Client: My target is a carrier domain-containing protein from Caulobacteraceae, possibly just one domain of it. The site is a mostly helical patch with adjoining loops.

Target: MIAEQRRAACDPRIDGIVQGLLAKRGRPAVTDLDQDLNEAGLTSVDMVNLMLAVEGEFDIEIPAALMKPEHFRTLRAIEALVAKVTAA

Starting nanobody: QVQLVQSGGGLVQAGGSLRLSCAASVRDIIIDIMGWYRQAPGKQRELVADISYGGSTNYADSGKGRFTISRDNAKNTVYLQMNRLKPEDTAVYYCHALWDDGGPDFAWGQGTQVTVSS

Consultant: Every structure and outcome here is computed, not measured. Numbering is sequential along each chain, not an antibody scheme.

The target offers a hydrophobic surface of Val45, Met47, Val48, Met51, Leu52 and Met67, alongside polar Asn38, Ser44 and Arg73. The binder meets it with framework residues Tyr37, Gln44, Arg45 and Trp108, and CDR3 residues Leu98, Pro104 and Phe106. Each step mutates the incumbent, the best binder so far.

Client: Could you tell me whether Pro104Gln + Phe106Ile weakens binding?

Consultant: Yes, it is predicted to. Pro104 rests against the target's Asn38, Ser44 and Met47, while Phe106 covers Met47, Met51 and Met67 through Pro69. The variant has no reliable pose, perhaps because it gives up both a rigid ring and a broad aromatic one.

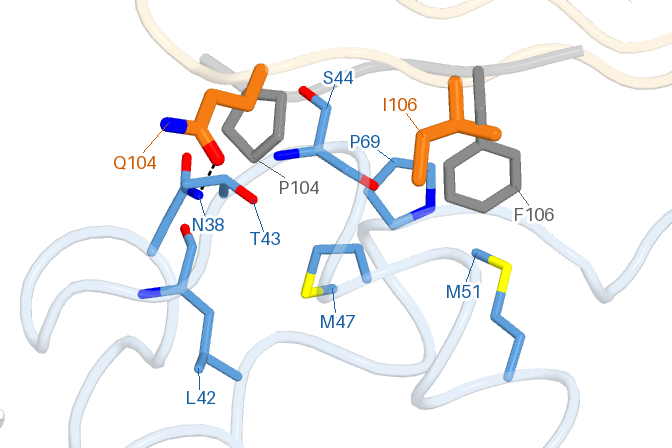
Pro104Gln + Phe106Ile near Ser44 and Met51, with old side chains gray, new ones orange and target residues blue. Only one of the repeated predictions is pictured each time, with dashes for its possible hydrogen bonds; the text counts only contacts that most of the models share.

Client: Would Asp100Val + Pro104Glu make the binder better?

Consultant: Probably not; it looks worse. Asp100 has no steady contact to lose, and the variant's placement is uncertain. Glutamate may be uncomfortable where proline touches the target's nonpolar Met47.

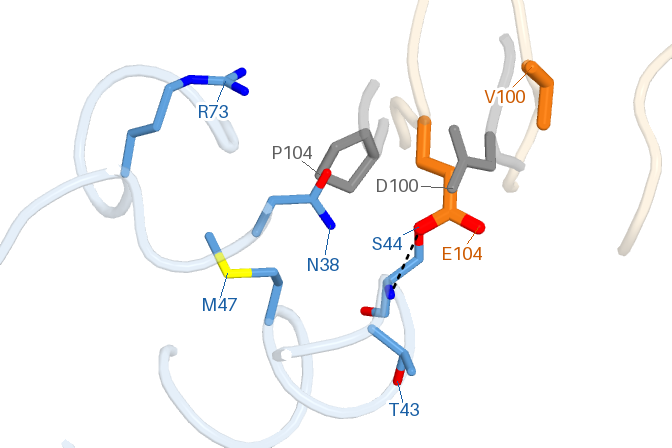
Asp100Val + Pro104Glu beside target Asn38, Ser44 and Met47.

Client: Does Leu98Pro + Pro104Ala improve binding?

Consultant: No, predicted binding is worse, with no dependable pose. Leu98 lies against the target's Ser44, Val45 and Val48. Proline there removes a backbone NH and may distort the base of CDR3.

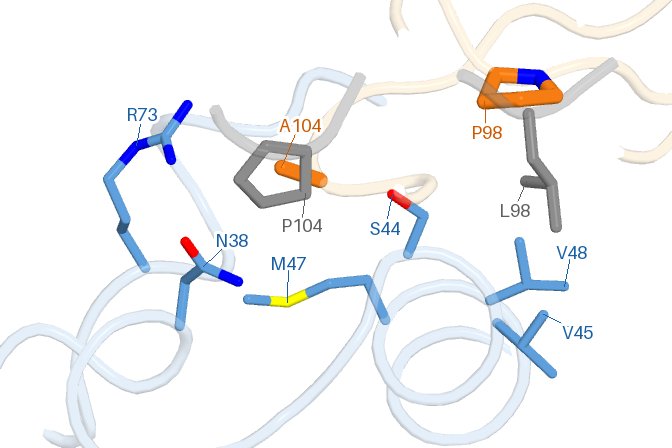
Leu98Pro + Pro104Ala overlaid on the incumbent's pose, near target Ser44 and Val48.

Client: Is Asp100Glu + Pro104Phe a poorer binder than the incumbent?

Consultant: No, the prediction is equivalent. Glu100 gains a hydrogen bond to the target's Ser44, and Phe104 adds Pro69 and Arg73 to proline's contacts. Why these bring no gain is unclear, and the incumbent stays.

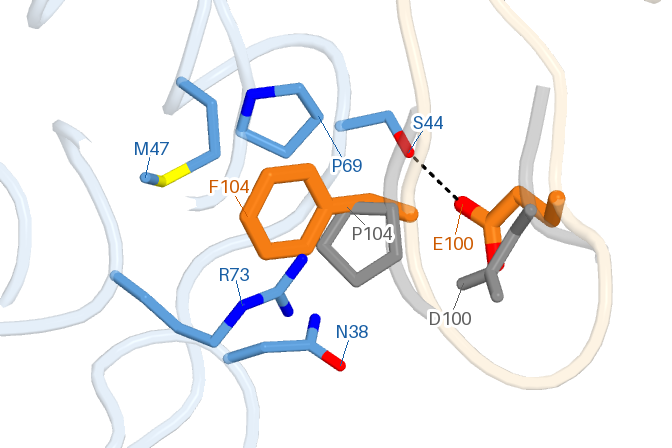
Asp100Glu + Pro104Phe near target Ser44, Pro69 and Arg73.

Client: Might Leu98Ile + Phe106Ile weaken binding?

Consultant: It is predicted to be about equivalent, so it is not kept. Both positions stay hydrophobic, which may suit the target's valines and methionines, but the pose is too uncertain to tell whether the old contacts survive.

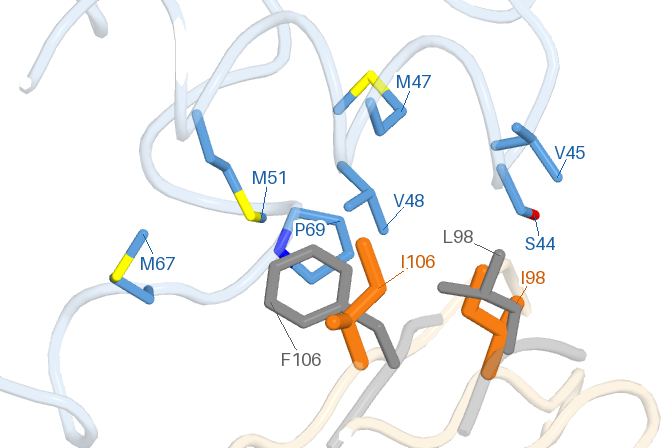
Leu98Ile + Phe106Ile near target Val45, Val48 and Met51.

Client: Would Trp99Tyr + Pro104Glu help?

Consultant: Probably not; it looks worse. Trp99 only grazes the target's Ser44, and no clear pose emerges. Glu104 has now appeared in two losing pairs, making it a suspect, though never tested alone.

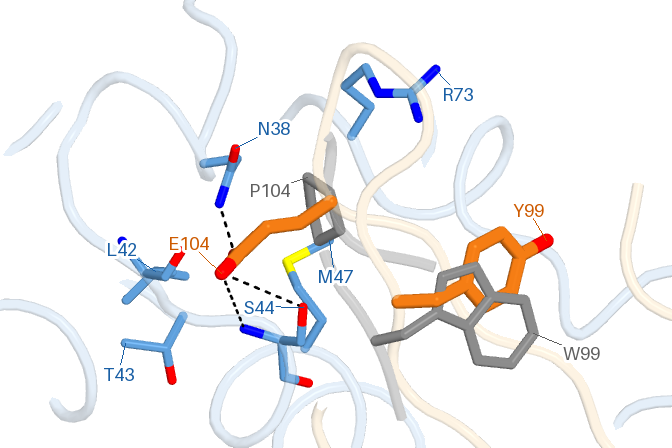
Trp99Tyr + Pro104Glu beside target Asn38, Ser44 and Met47.

Client: Does Leu98Arg + Phe106Gln improve binding?

Consultant: No, modelled binding is worse, and the pose is unresolved. Charged and polar groups replace side chains covering the target's Val48 and Met51, and would probably shed water there without finding partners.

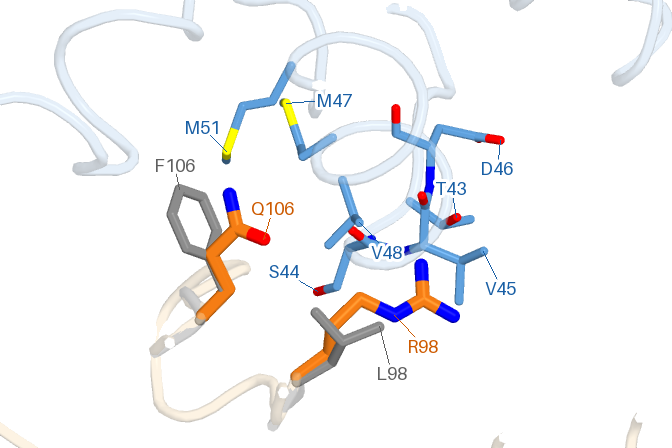
Leu98Arg + Phe106Gln overlaid on the incumbent's pose, near target Val48 and Met51.

Client: Is Pro104His + Phe106Met poorer than the incumbent?

Consultant: No, it is predicted to be equivalent and is not kept. His104 hydrogen-bonds to the target's Ser44 but leaves Met47. Met106 keeps Met51 and Pro69 and adds Val48, while losing Met47, Met67 and Lys68. Gains and losses may cancel.

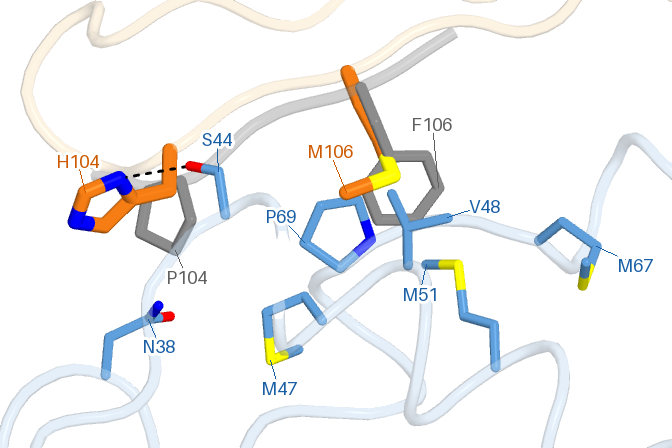
Pro104His + Phe106Met near target Ser44, Val48 and Met51.

Client: Does Leu98Ala + Pro104Ala make this a weaker binder?

Consultant: Stronger, in fact, by prediction, and it becomes the incumbent. Ala98 touches only the target's Ser44, giving up both valines. Ala104 keeps proline's contacts, adds Thr43, and makes backbone hydrogen bonds to Asn38 and Arg73. The binder's unchanged Asp100 now hydrogen-bonds to Ser44's side chain and backbone.

Smaller side chains may let the loop settle closer, and alanine has the backbone NH that proline lacks. Ala104 lost when paired with Pro98, so its neighbor across the loop matters.

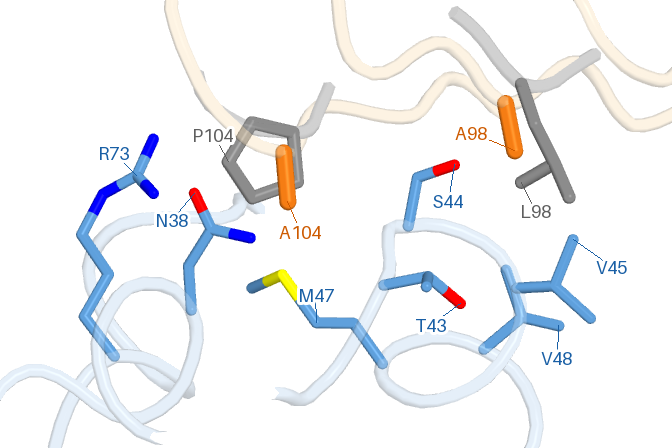
Leu98Ala + Pro104Ala near target Asn38, Ser44 and Arg73.

Client: Would Ala98Ile + Ala104Pro make it better?

Consultant: Probably not; it looks worse. Ile98 regains the target's Val45 and Val48, but position 104 loses its backbone hydrogen bonds and Asp100 lets go of Ser44. That polar network seems worth more than the recovered packing.

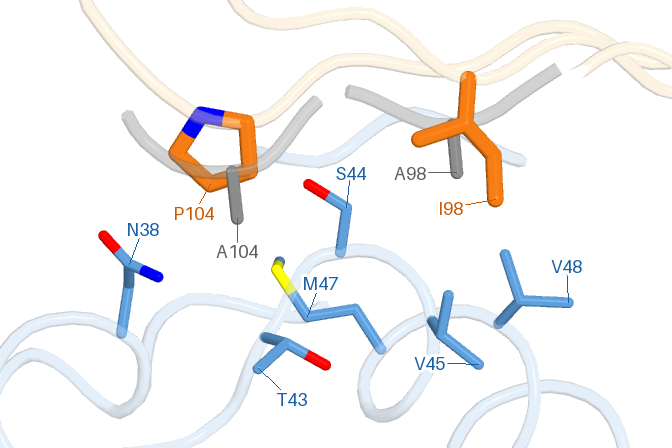
Ala98Ile + Ala104Pro near target Ser44, Val45 and Val48.

Client: Does Ala98Leu + Asp100Glu + Ala104Glu improve binding?

Consultant: No, predicted binding is far worse, without a trustworthy pose. All three binder residues touching the target's Ser44 here grow larger, which may crowd the hydrogen bonds around it.

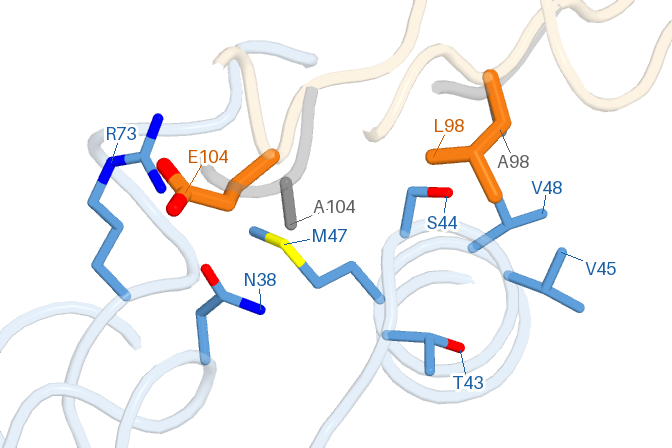
Ala98Leu and Ala104Glu overlaid on the incumbent's pose, around target Ser44.

Client: Is Ala104Ser + Asp105Ile poorer than the incumbent?

Consultant: Yes, far poorer in the prediction, with no settled pose. Serine adds a hydroxyl where alanine meets the target's Met47, and isoleucine replaces an acid lying against Pro69. The old contacts don't explain so large a drop.

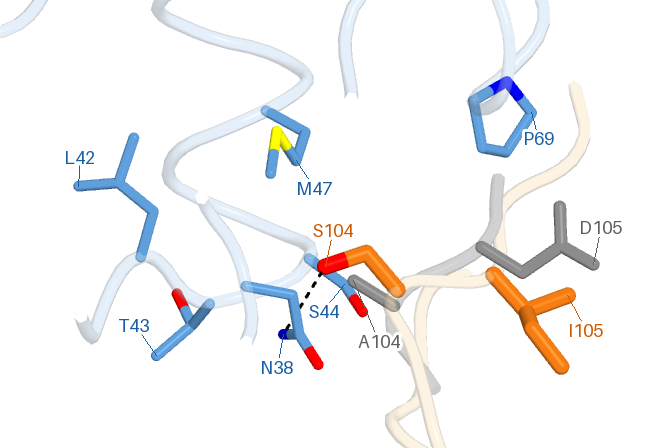
Ala104Ser + Asp105Ile near target Met47 and Pro69.

Client: Can you tell me if Asp100Leu + Ala104Glu weakens binding?

Consultant: Yes, it is predicted to be much weaker, and its placement is uncertain. Leucine's side chain cannot make Asp100's hydrogen bonds to the target's Ser44, and glutamate again brings charge near Met47.

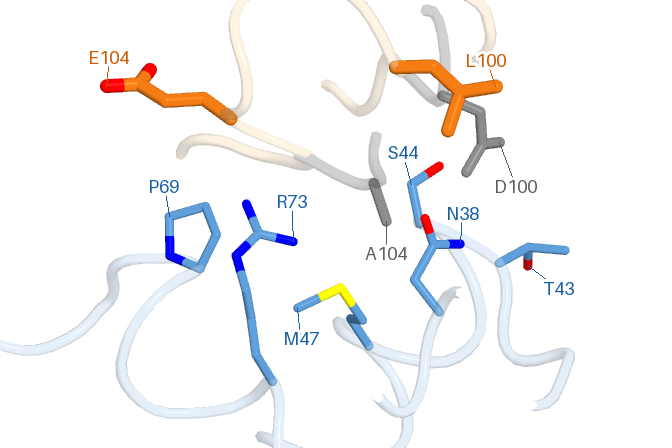
Asp100Leu + Ala104Glu overlaid on the incumbent's pose, near target Ser44 and Met47.

Client: Would Ala104Ser + Phe106Tyr be an improvement?

Consultant: Probably not; it looks far worse, with no reliable pose. In this incumbent, Phe106 also reaches the target's Val48 and Phe72. Each mutation adds just a hydroxyl, which may be costly to bury against such nonpolar neighbors.

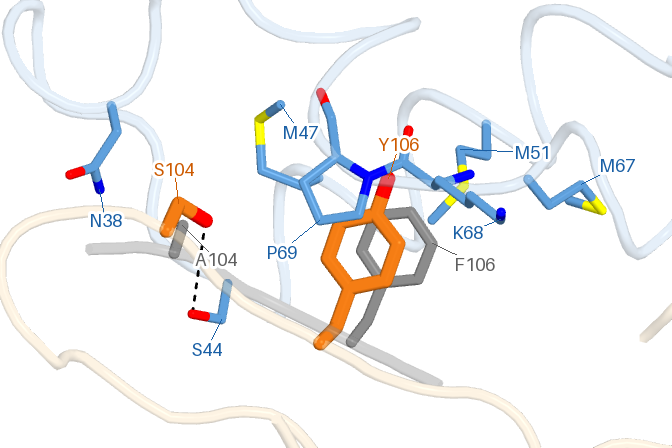
Ala104Ser + Phe106Tyr near target Met47, Met51 and Met67.

Client: Does Ala104Ile + Phe106Leu improve binding?

Consultant: No, computed binding is far worse and the pose unclear. Both stay hydrophobic, so shape is the likelier problem. Branched isoleucine may disturb the backbone that bonds to the target's Asn38 and Arg73.

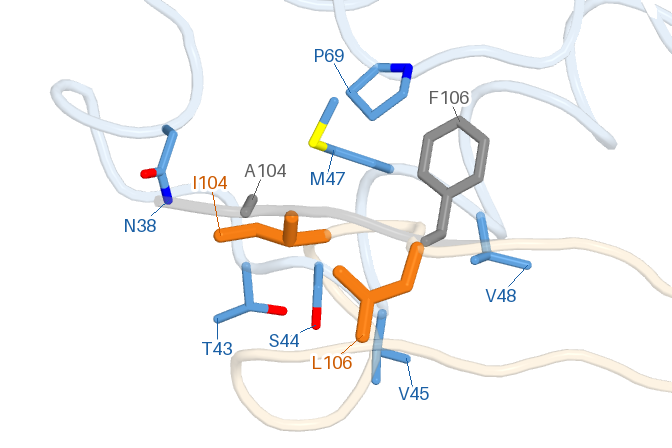
Ala104Ile + Phe106Leu overlaid on the incumbent's pose, near target Asn38 and Met47.

Client: Is Ala104Gln + Phe106Leu poorer than the incumbent?

Consultant: Yes, predicted to be far poorer, again without a firm pose. Glutamine may not fit alanine's place by the target's Thr43 and Ser44, but Leu106 is common to both steps and could share the blame.

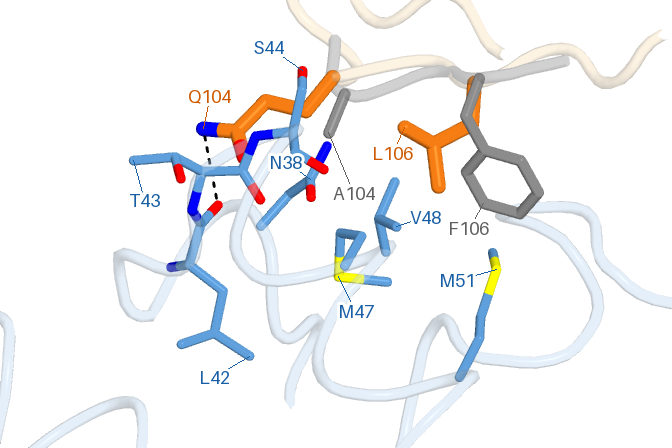
Ala104Gln + Phe106Leu near target Thr43, Ser44 and Met51.

Client: Might Asp100Gly + Ala104Leu weaken binding?

Consultant: Yes, it is modelled as weaker, and the pose shifts. Gly100 loses the target's Ser44, as do the binder's Ala98 and Trp99. Leu104 keeps its backbone bond to Arg73 but leaves Thr43, Ser44 and Met47, and Phe106 also slips off Met47. New contacts from the binder's His96 to Val48 and Gly102 to Asn38 apparently cannot compensate.

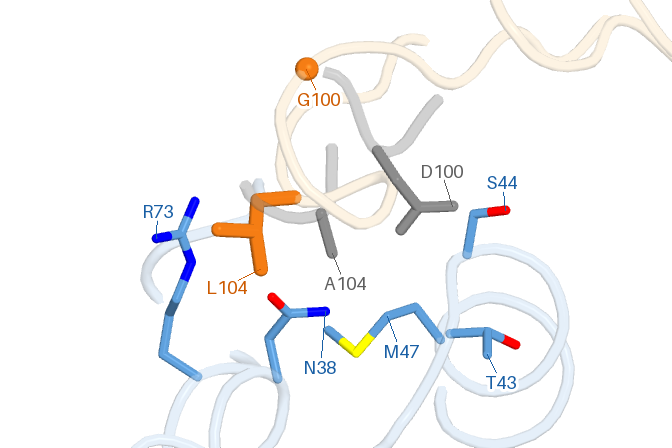
Asp100Gly + Ala104Leu near target Asn38, Ser44 and Arg73.

Client: Would His96Phe + Gly103Leu + Phe106Val make the binder better?

Consultant: Probably, yes; it looks far better and becomes the incumbent. His96 has no steady contact, whereas Phe96 sits against the target's Val48. Gly103 only brushes Asn38, whereas Leu103 leans on Arg73. Val106 keeps Met47, Val48 and Met51 but gives up the rest of phenylalanine's reach.

The binder's Arg45 also gains a salt bridge to the target's Glu55, while Ala104 loses its packing against Asn38. Hydrophobic bulk may be better distributed this way, but no single mutation can be credited.

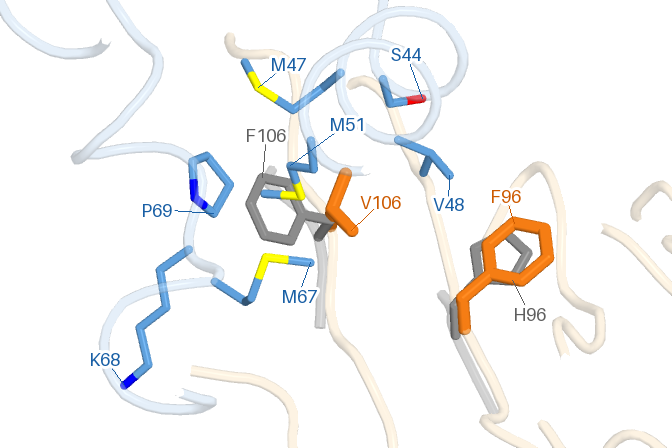
His96Phe and Phe106Val near target Met47, Val48 and Met51.

Client: Does Ile33Gln + Asp105Glu improve binding?

Consultant: Yes, in the prediction, and both are kept. Position 33, in CDR1, only skims the target's Val45 before and after. Asp105 grazes Ser44 and Pro69, while the longer Glu105 forms a salt bridge with Arg73, and the binder's Leu103 adds Asn38. The bridge is the likelier cause, though it is not isolated.

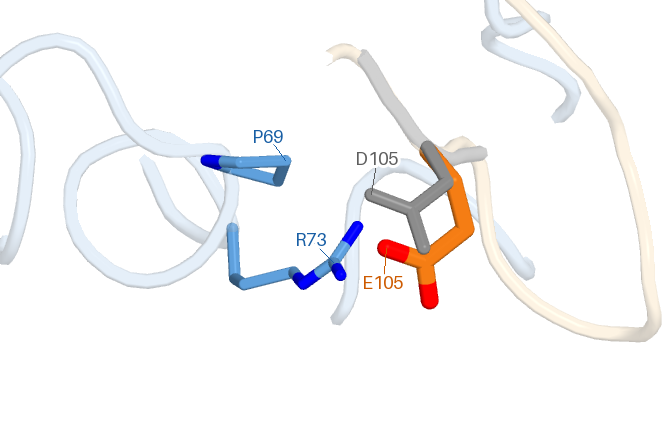
Asp105Glu beside target Pro69 and Arg73.

Client: Which design is best overall?

Consultant: That one, with a confidently modelled interface and far better predicted binding than the start. It carries Ile33Gln + His96Phe + Leu98Ala + Gly103Leu + Pro104Ala + Asp105Glu + Phe106Val.

Final nanobody: QVQLVQSGGGLVQAGGSLRLSCAASVRDIIIDQMGWYRQAPGKQRELVADISYGGSTNYADSGKGRFTISRDNAKNTVYLQMNRLKPEDTAVYYCFAAWDDGLAEVAWGQGTQVTVSS

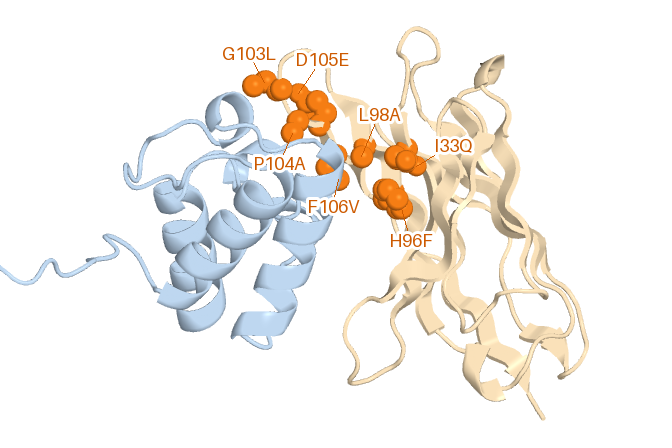
The final complex, with the target pale blue, the binder pale orange and changed side chains as orange spheres.

Client: So what does this target want?

Consultant: The predictions favor nonpolar cover for its Met47, Val48, Met51, Leu52 and Met67, supplied by the binder's Tyr37, Phe96, Val106 and Trp108. Position 106 need not be aromatic.

Around the target's Ser44, they favor small residues at binder positions 98 and 104, with hydrogen bonds from Asp100 and the Trp99 backbone. The target's Asn38 and Arg73 take backbone bonds from Ala104 and packing from Leu103, and Arg73 pairs with Glu105.

They disfavor proline or arginine at binder position 98, polar groups at 106, glutamate at 104, and replacing Ala104 or Asp100 once that network forms. All of this comes from combined mutations, so each single preference remains an inference.